Biochemist: The target is a bacterial peptidyl-tRNA hydrolase: MKQVILIRKDLKMRRGKEIAQGSHASMAFIAEQLRAALGVDAGAAELPVLLNPTERAWLLAGAAKVCLRVESEAALLDYHRRAVDAGLVSHLIRDSGRTEFGGVPTLTACAIGPDDASLIDTITSELVPY

The starting design is a 66-residue minibinder: QSERERIFFRRIYRKLERKFREMKRKYGGKSRKARRKIIMFKVYMDYFRRHKDFEIAAKMFEKFGI

Where do they meet?

Structural biologist: All the structures and binding outcomes here are computed, not measured. The binder's second helix lies across a nonpolar patch formed by target A36, A37, V40, P48 and L50, with F20 joining from its first helix. Around that patch, binder R35 pairs with target D41, binder R49 and R50 pair with target E32, and binder H51 hydrogen-bonds to target N52 and E55. This design is the baseline until a round betters it.

Biochemist: The first round swaps I to L at binder position 39, D to S at 46 and H to E at 51. What happens?

Structural biologist: Predicted binding is reduced. Leucine keeps isoleucine's contacts with target A37 and P48 but misses V40, while position 46 stays marginal. The glutamate still bonds to target N52 but sits near E55, where like charges probably repel.

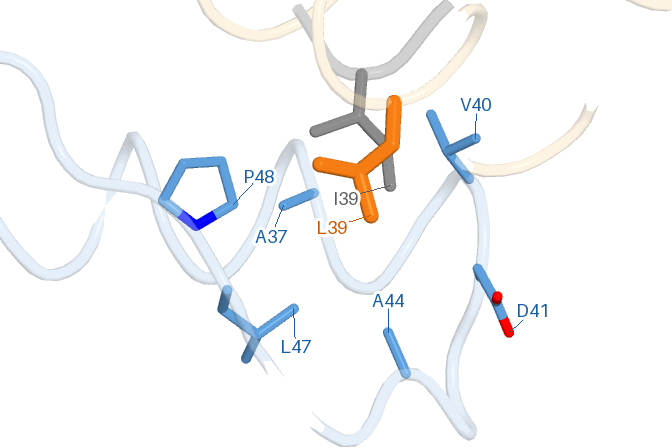
The I to L swap at 39 near target A37, V40 and P48, with the old side chain gray, the new one orange and target residues blue. Each close-up shows one of several predicted models, with close polar atoms joined by dashes; the text goes by what most predictions agree on, which may be fewer bonds.

Biochemist: What about R to A at 35, I to M at 39 and R to K at 50?

Structural biologist: Predicted affinity is lower, and no reliable binding arrangement emerges. Alanine cannot replace the salt bridge to target D41, and lysine offers fewer hydrogen bonds than arginine near target E32. Either could contribute.

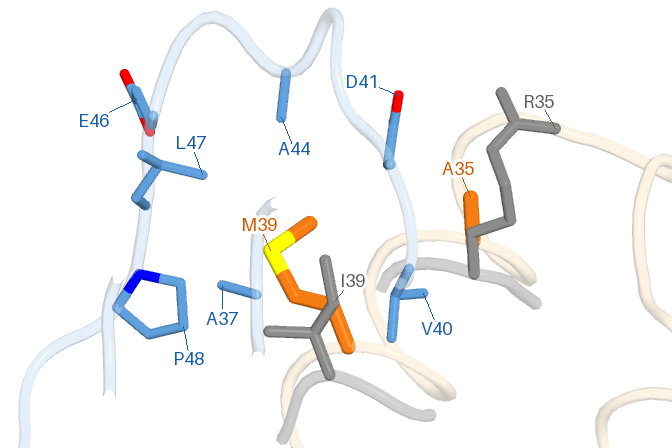
I to M at 39 and R to A at 35, near target V40, D41 and P48.

Biochemist: And F to A at 20, R to E at 32 and I to L at 39?

Structural biologist: Predicted binding is greatly reduced, with the binder's placement uncertain. Binder F20 and I39 both touch target V40 in the baseline, so poorer coverage there is plausible. Binder R32 has no stable partner to lose.

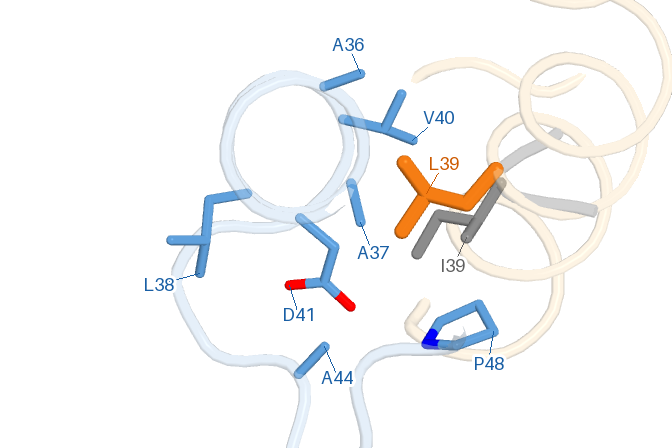
I to L at 39, overlaid on the earlier pose beside target A37, V40 and P48.

Biochemist: Next come R to Y at 32, R to A at 49 and R to K at 50.

Structural biologist: These give much lower predicted affinity. The arginines that pair with target E32 are replaced together, which may loosen that end of the helix, though there is no dependable structure to confirm it.

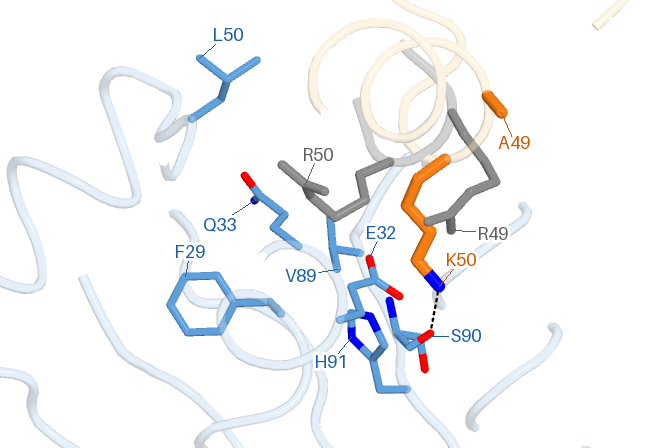
R to K at 50 and R to A at 49, near target E32, Q33 and V89.

Biochemist: How do R to V at 32, I to R at 39 and Y to D at 44 fare?

Structural biologist: Predicted binding is sharply reduced, and the docking is unresolved. Binder I39 normally rests against target A37, V40 and P48, and binder Y44 against target L50. Charges probably suit these surfaces poorly, since they must shed water without gaining a partner.

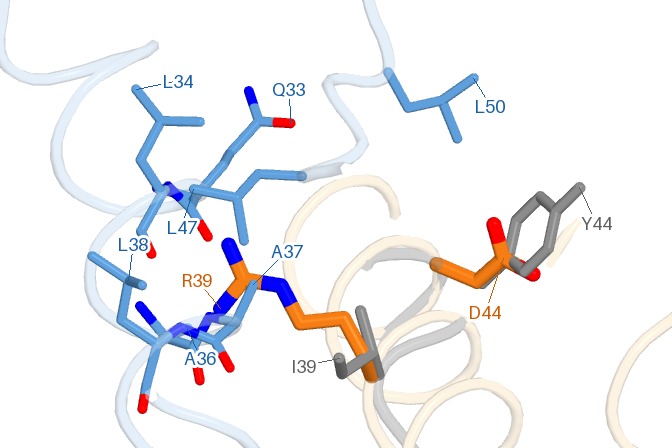
I to R at 39 and Y to D at 44, overlaid on the earlier pose near target A37 and L50.

Biochemist: What of R to M at 32, I to R at 39 and R to N at 49?

Structural biologist: Predicted affinity is again far lower, without a trustworthy pose. Binder Y44 survives this time, but arginine still replaces a nonpolar contact, and asparagine cannot form a salt bridge with target E32.

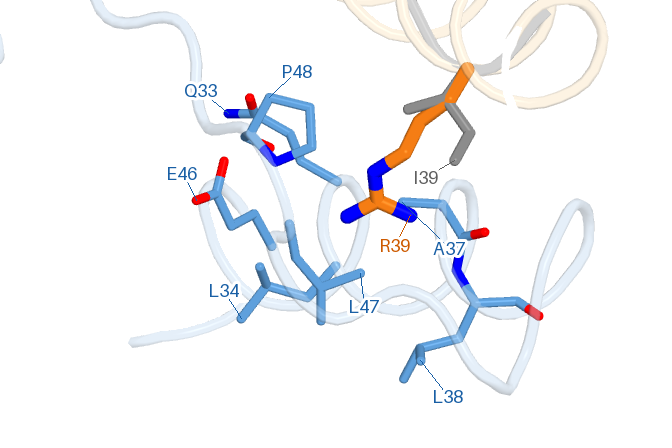
I to R at 39, superimposed on the earlier pose beside target Q33, A37 and P48.

Biochemist: Then F to Y at 20, D to V at 46 and H to Y at 51?

Structural biologist: Predicted binding is greatly improved, and this becomes the baseline. Where aspartate only grazes target A36, valine nestles against both A36 and E32, also removing a negative charge near that glutamate. Binder Y51 keeps the hydrogen bond to target E55 and trades contact with N52 for packing against E55 and V89. Binder Y20 still covers target V40. Closer packing likely helps, but the swaps share the credit.

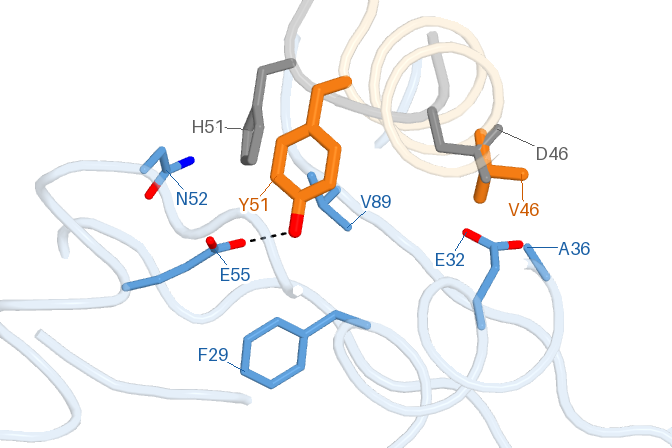
H to Y at 51 and D to V at 46, with target E32, A36, E55 and V89.

Biochemist: What follows from K to A at 42, M to Q at 45 and Y to H at 51?

Structural biologist: Lower predicted affinity. Alanine scarcely reaches target A36 and V40, which lysine covers, and binder V43 and V46 lose some packing too. Histidine retains the bond to target E55, and position 45 stays off the interface. Thinner packing is one possible cause.

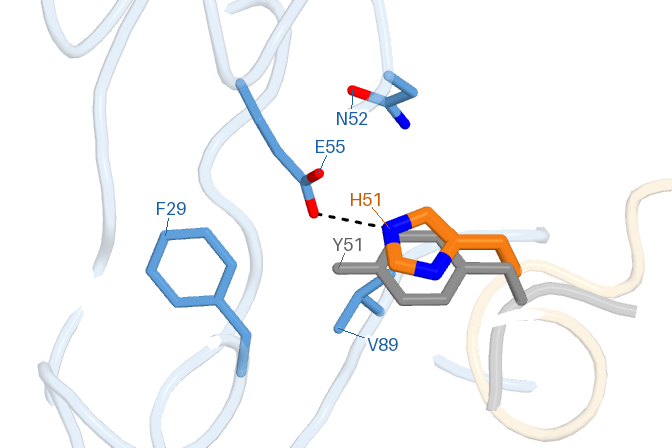
Y to H at 51 beside target N52, E55 and V89.

Biochemist: And R to K at 35, Y to F at 44 and R to P at 49?

Structural biologist: Predicted binding is reduced. Lysine touches target D41 without arginine's salt bridge, while phenylalanine preserves contact with target L50. Position 49 has no steady partner in this baseline, but proline could distort the helix beside binder R50, which loses target V89.

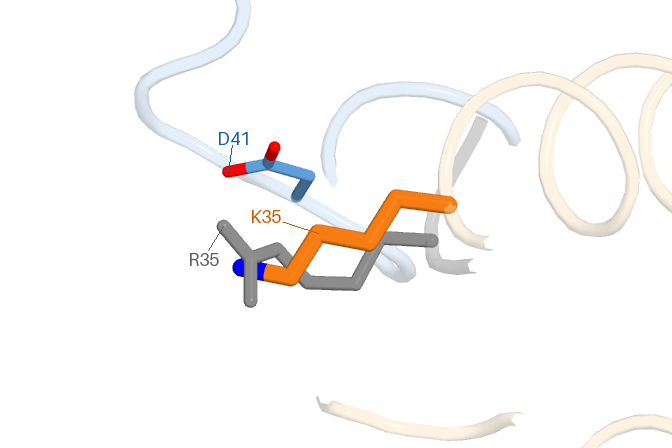
R to K at 35 beside target D41.

Biochemist: How about V to F at 43, Y to W at 44 and R to H at 50?

Structural biologist: Predicted affinity is much lower, with no settled placement. Binder V43 fits among target Q33, A37, P48 and L50, where a ring may be too bulky. Histidine, shorter and mostly neutral, is unlikely to reproduce arginine's links to target E32 and the S90 backbone.

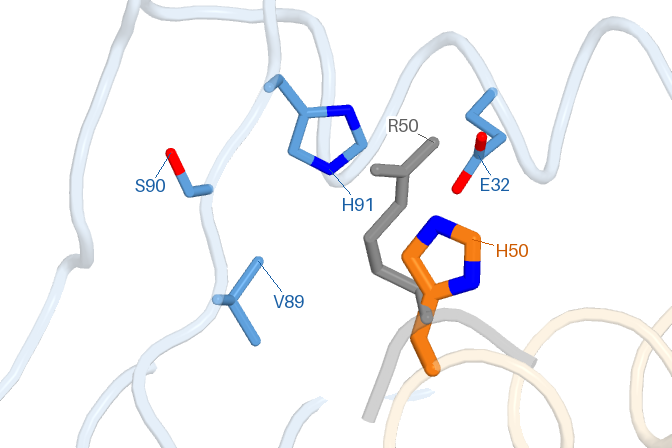
R to H at 50, overlaid on the earlier pose with target E32, V89, S90 and H91.

Biochemist: Next are R to V at 35, K to L at 42 and R to Y at 50.

Structural biologist: Predicted binding is strongly reduced. The new contacts cannot be assigned reliably, but every swap removes a positive charge, including the partners of target D41 and E32.

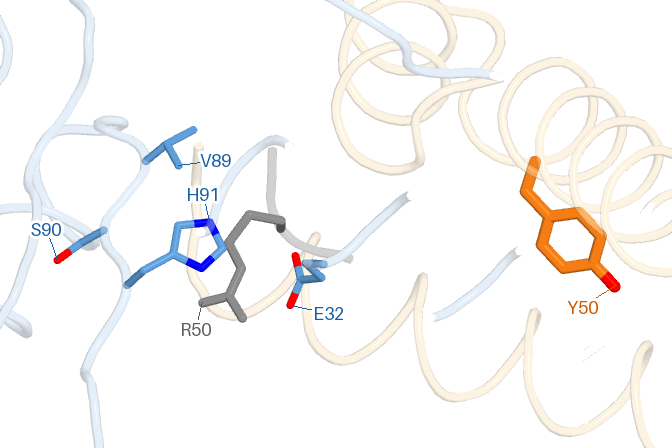
R to Y at 50, superimposed on the earlier pose near target E32 and H91.

Biochemist: What do I to T at 39, Y to A at 47 and R to P at 50 do?

Structural biologist: They leave predicted affinity far lower, and the binder shifts. Threonine and alanine keep their predecessors' partners, but proline loses all of arginine's, and neighbouring Y51 releases target E55 and V89. Proline lacks a backbone hydrogen-bond donor and may disrupt this end of the helix.

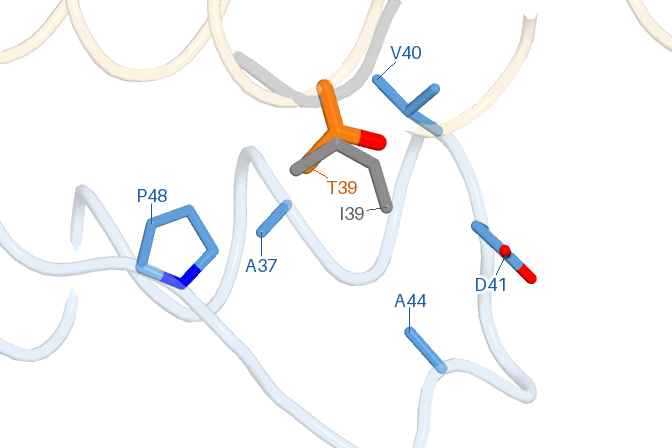
I to T at 39 among target A37, V40 and P48.

Biochemist: And R to V at 32, I to Y at 38 and R to Y at 50?

Structural biologist: Predicted binding is reduced. Binder Y50 leans on target E32 and H91 but lacks the salt bridge and backbone hydrogen bond, suggesting that packing alone is insufficient there. Binder position 38 still meets target V40, and position 32 remains unengaged.

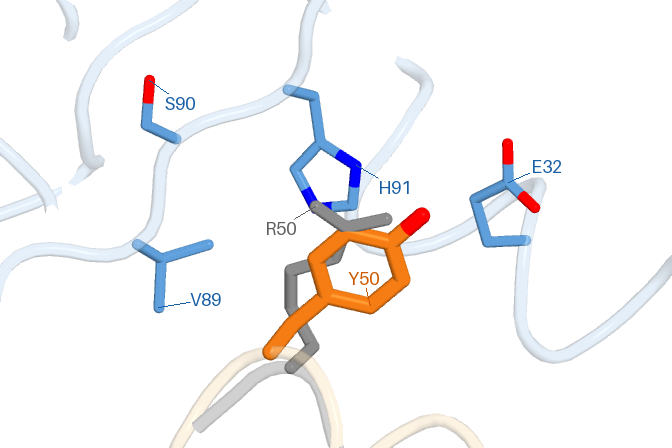
R to Y at 50 with target E32, V89, S90 and H91.

Biochemist: What about I to T at 39, K to A at 42 and R to K at 49?

Structural biologist: Predicted binding is essentially unchanged, so the baseline stays. Threonine, branched like isoleucine, holds target A37, V40 and P48, and position 49 remains free. Alanine again gives up most contact with target A36 and V40, so that swap alone may not explain the earlier decline in which it appears.

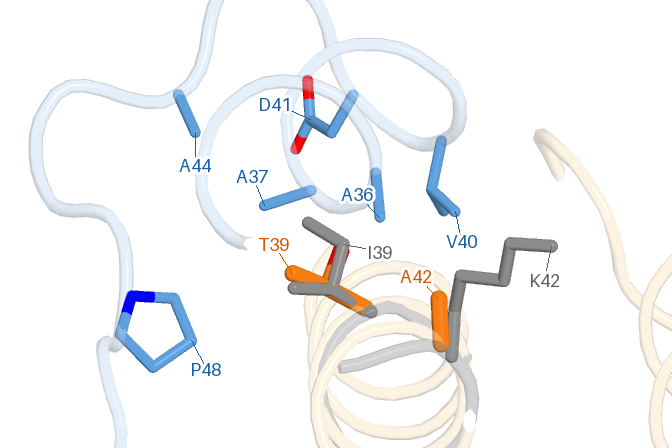
I to T at 39 and K to A at 42, near target A36, A37, V40 and P48.

Biochemist: Then F to V at 9, I to L at 39 and Y to E at 51?

Structural biologist: Predicted affinity is lower. Position 9 is off the interface, and leucine keeps isoleucine's partners. Glutamate bonds to target N52 but exchanges tyrosine's hold on E55 and V89 for probable repulsion from E55. Binder R50 also loses its bridge to target E32.

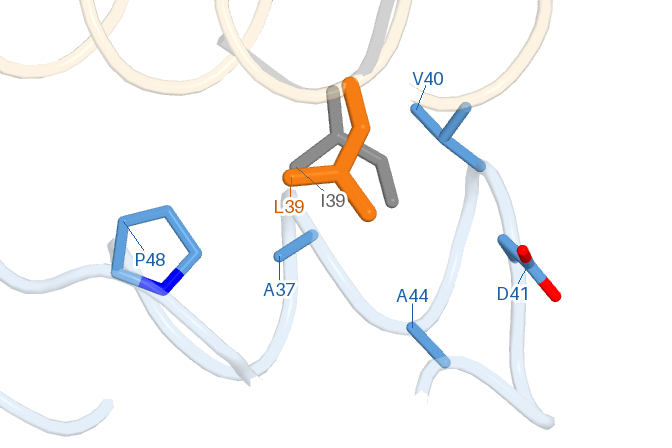
I to L at 39 among target A37, V40 and P48.

Biochemist: How do F to V at 9, I to T at 39 and M to A at 60 fare?

Structural biologist: Predicted affinity is higher, and all three swaps enter the baseline. The contacts do not explain why. Threonine meets the same target residues as isoleucine, binder V43 loses target L50, and positions 9 and 60, in the first and third helices, make no lasting target contact.

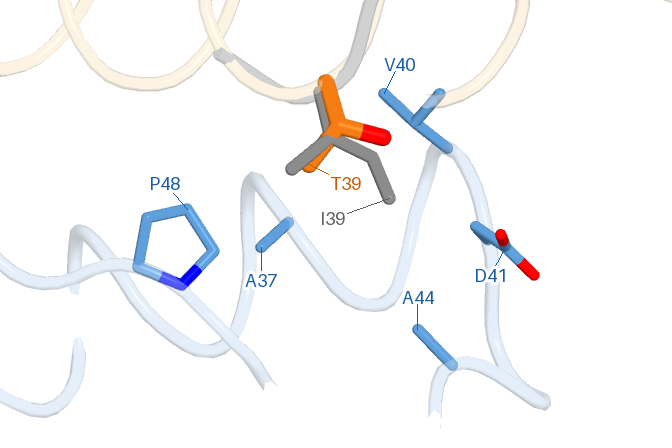
I to T at 39 beside target A37, V40 and P48.

Biochemist: Next come R to M at 35, V to E at 43 and V to A at 46.

Structural biologist: Predicted binding is greatly reduced, and no convincing complex appears. Plausibly, methionine forfeits the bridge to target D41, glutamate pushes charge toward target A37 and P48, and alanine covers less of target E32 and A36.

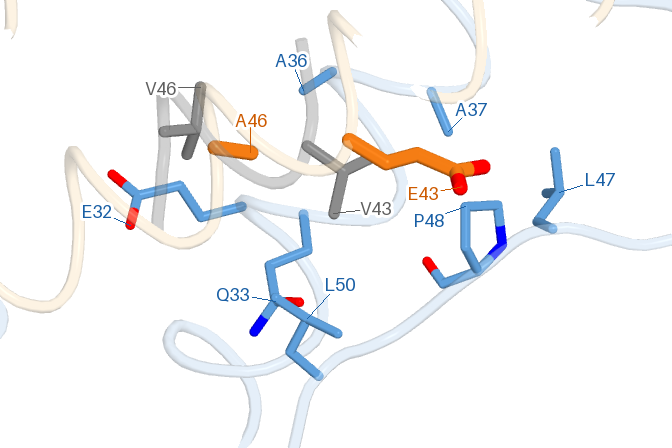
V to E at 43 and V to A at 46, overlaid on the earlier pose near target E32, A36, A37 and P48.

Biochemist: And R to D at 6, R to Y at 36 and Y to G at 51?

Structural biologist: Predicted affinity is much lower, even though binder R6's like-charge encounter with target R81 disappears. Position 36 loses only glancing contacts. Glycine abandons target E55 and V89, and binder R50 switches from target E32, S90 and H91 to E55. The tyrosine may therefore help position its neighbour.

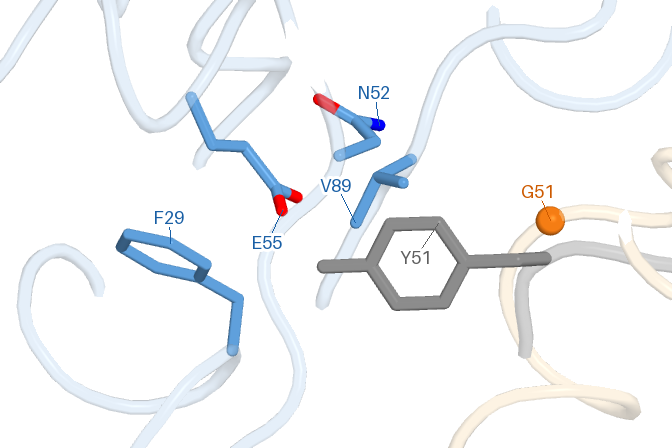
Y to G at 51 near target N52, E55 and V89.

Biochemist: What of Y to F at 47, Y to E at 51 and I to V at 56?

Structural biologist: Predicted binding is sharply reduced. Phenylalanine extends its contact from target L50 to L51 and N52, and position 56 loses a faint touch on L50. Glutamate merely brushes target N52, while binder R50 again leaves target S90 and H91 and pairs with E55, consistent with that supporting role for Y51.

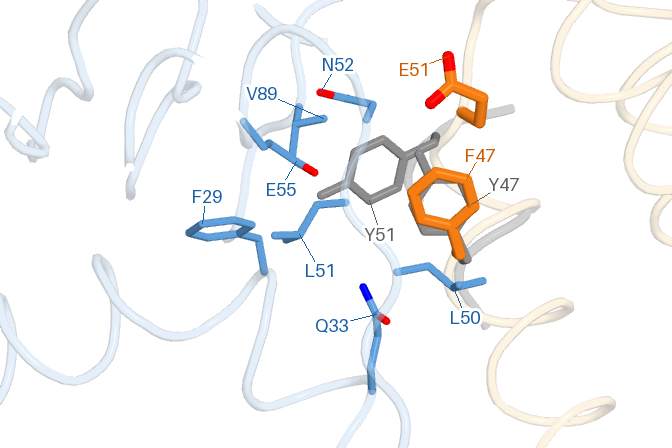
Y to F at 47 and Y to E at 51, with target L50, N52, E55 and V89.

Biochemist: Which design comes out best overall?

Structural biologist: The one carrying V9, Y20, T39, V46, Y51 and A60, whose predicted binding is greatly improved over the start: QSERERIFVRRIYRKLERKYREMKRKYGGKSRKARRKITMFKVYMVYFRRYKDFEIAAKAFEKFGI

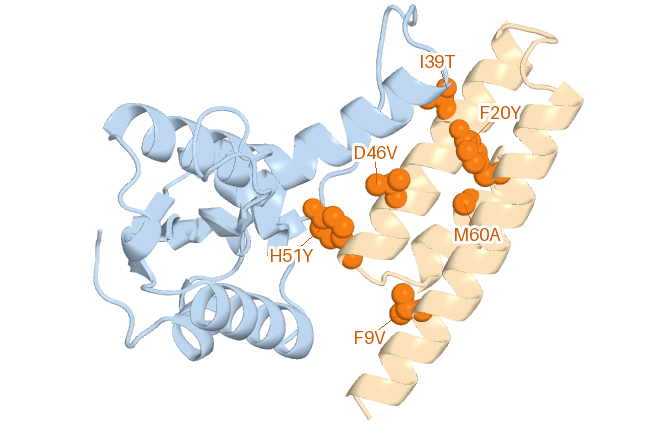
The whole final complex, with the target pale blue, the binder pale orange and side chains that differ from the start as orange spheres.

Biochemist: So what does this target want from a binder?

Structural biologist: The swaps come in groups, so individual preferences are inferences. The predictions favor a helix with compact, uncharged side chains at its centre: threonine or isoleucine at 39 and valines at 43 and 46, covering the patch around target A36, A37 and P48. Binder Y20 and I38 flank target V40, while binder Y44 and Y47 cover target L50.

At the acidic edges, they favor arginine at 35 for target D41, arginine at 50 for target E32 and the S90 backbone, and tyrosine at 51 for target E55 and V89. Every round replacing one of these gives lower predicted affinity. They disfavor charge at 39 or 43, glutamate at 51, and proline in the binding helix.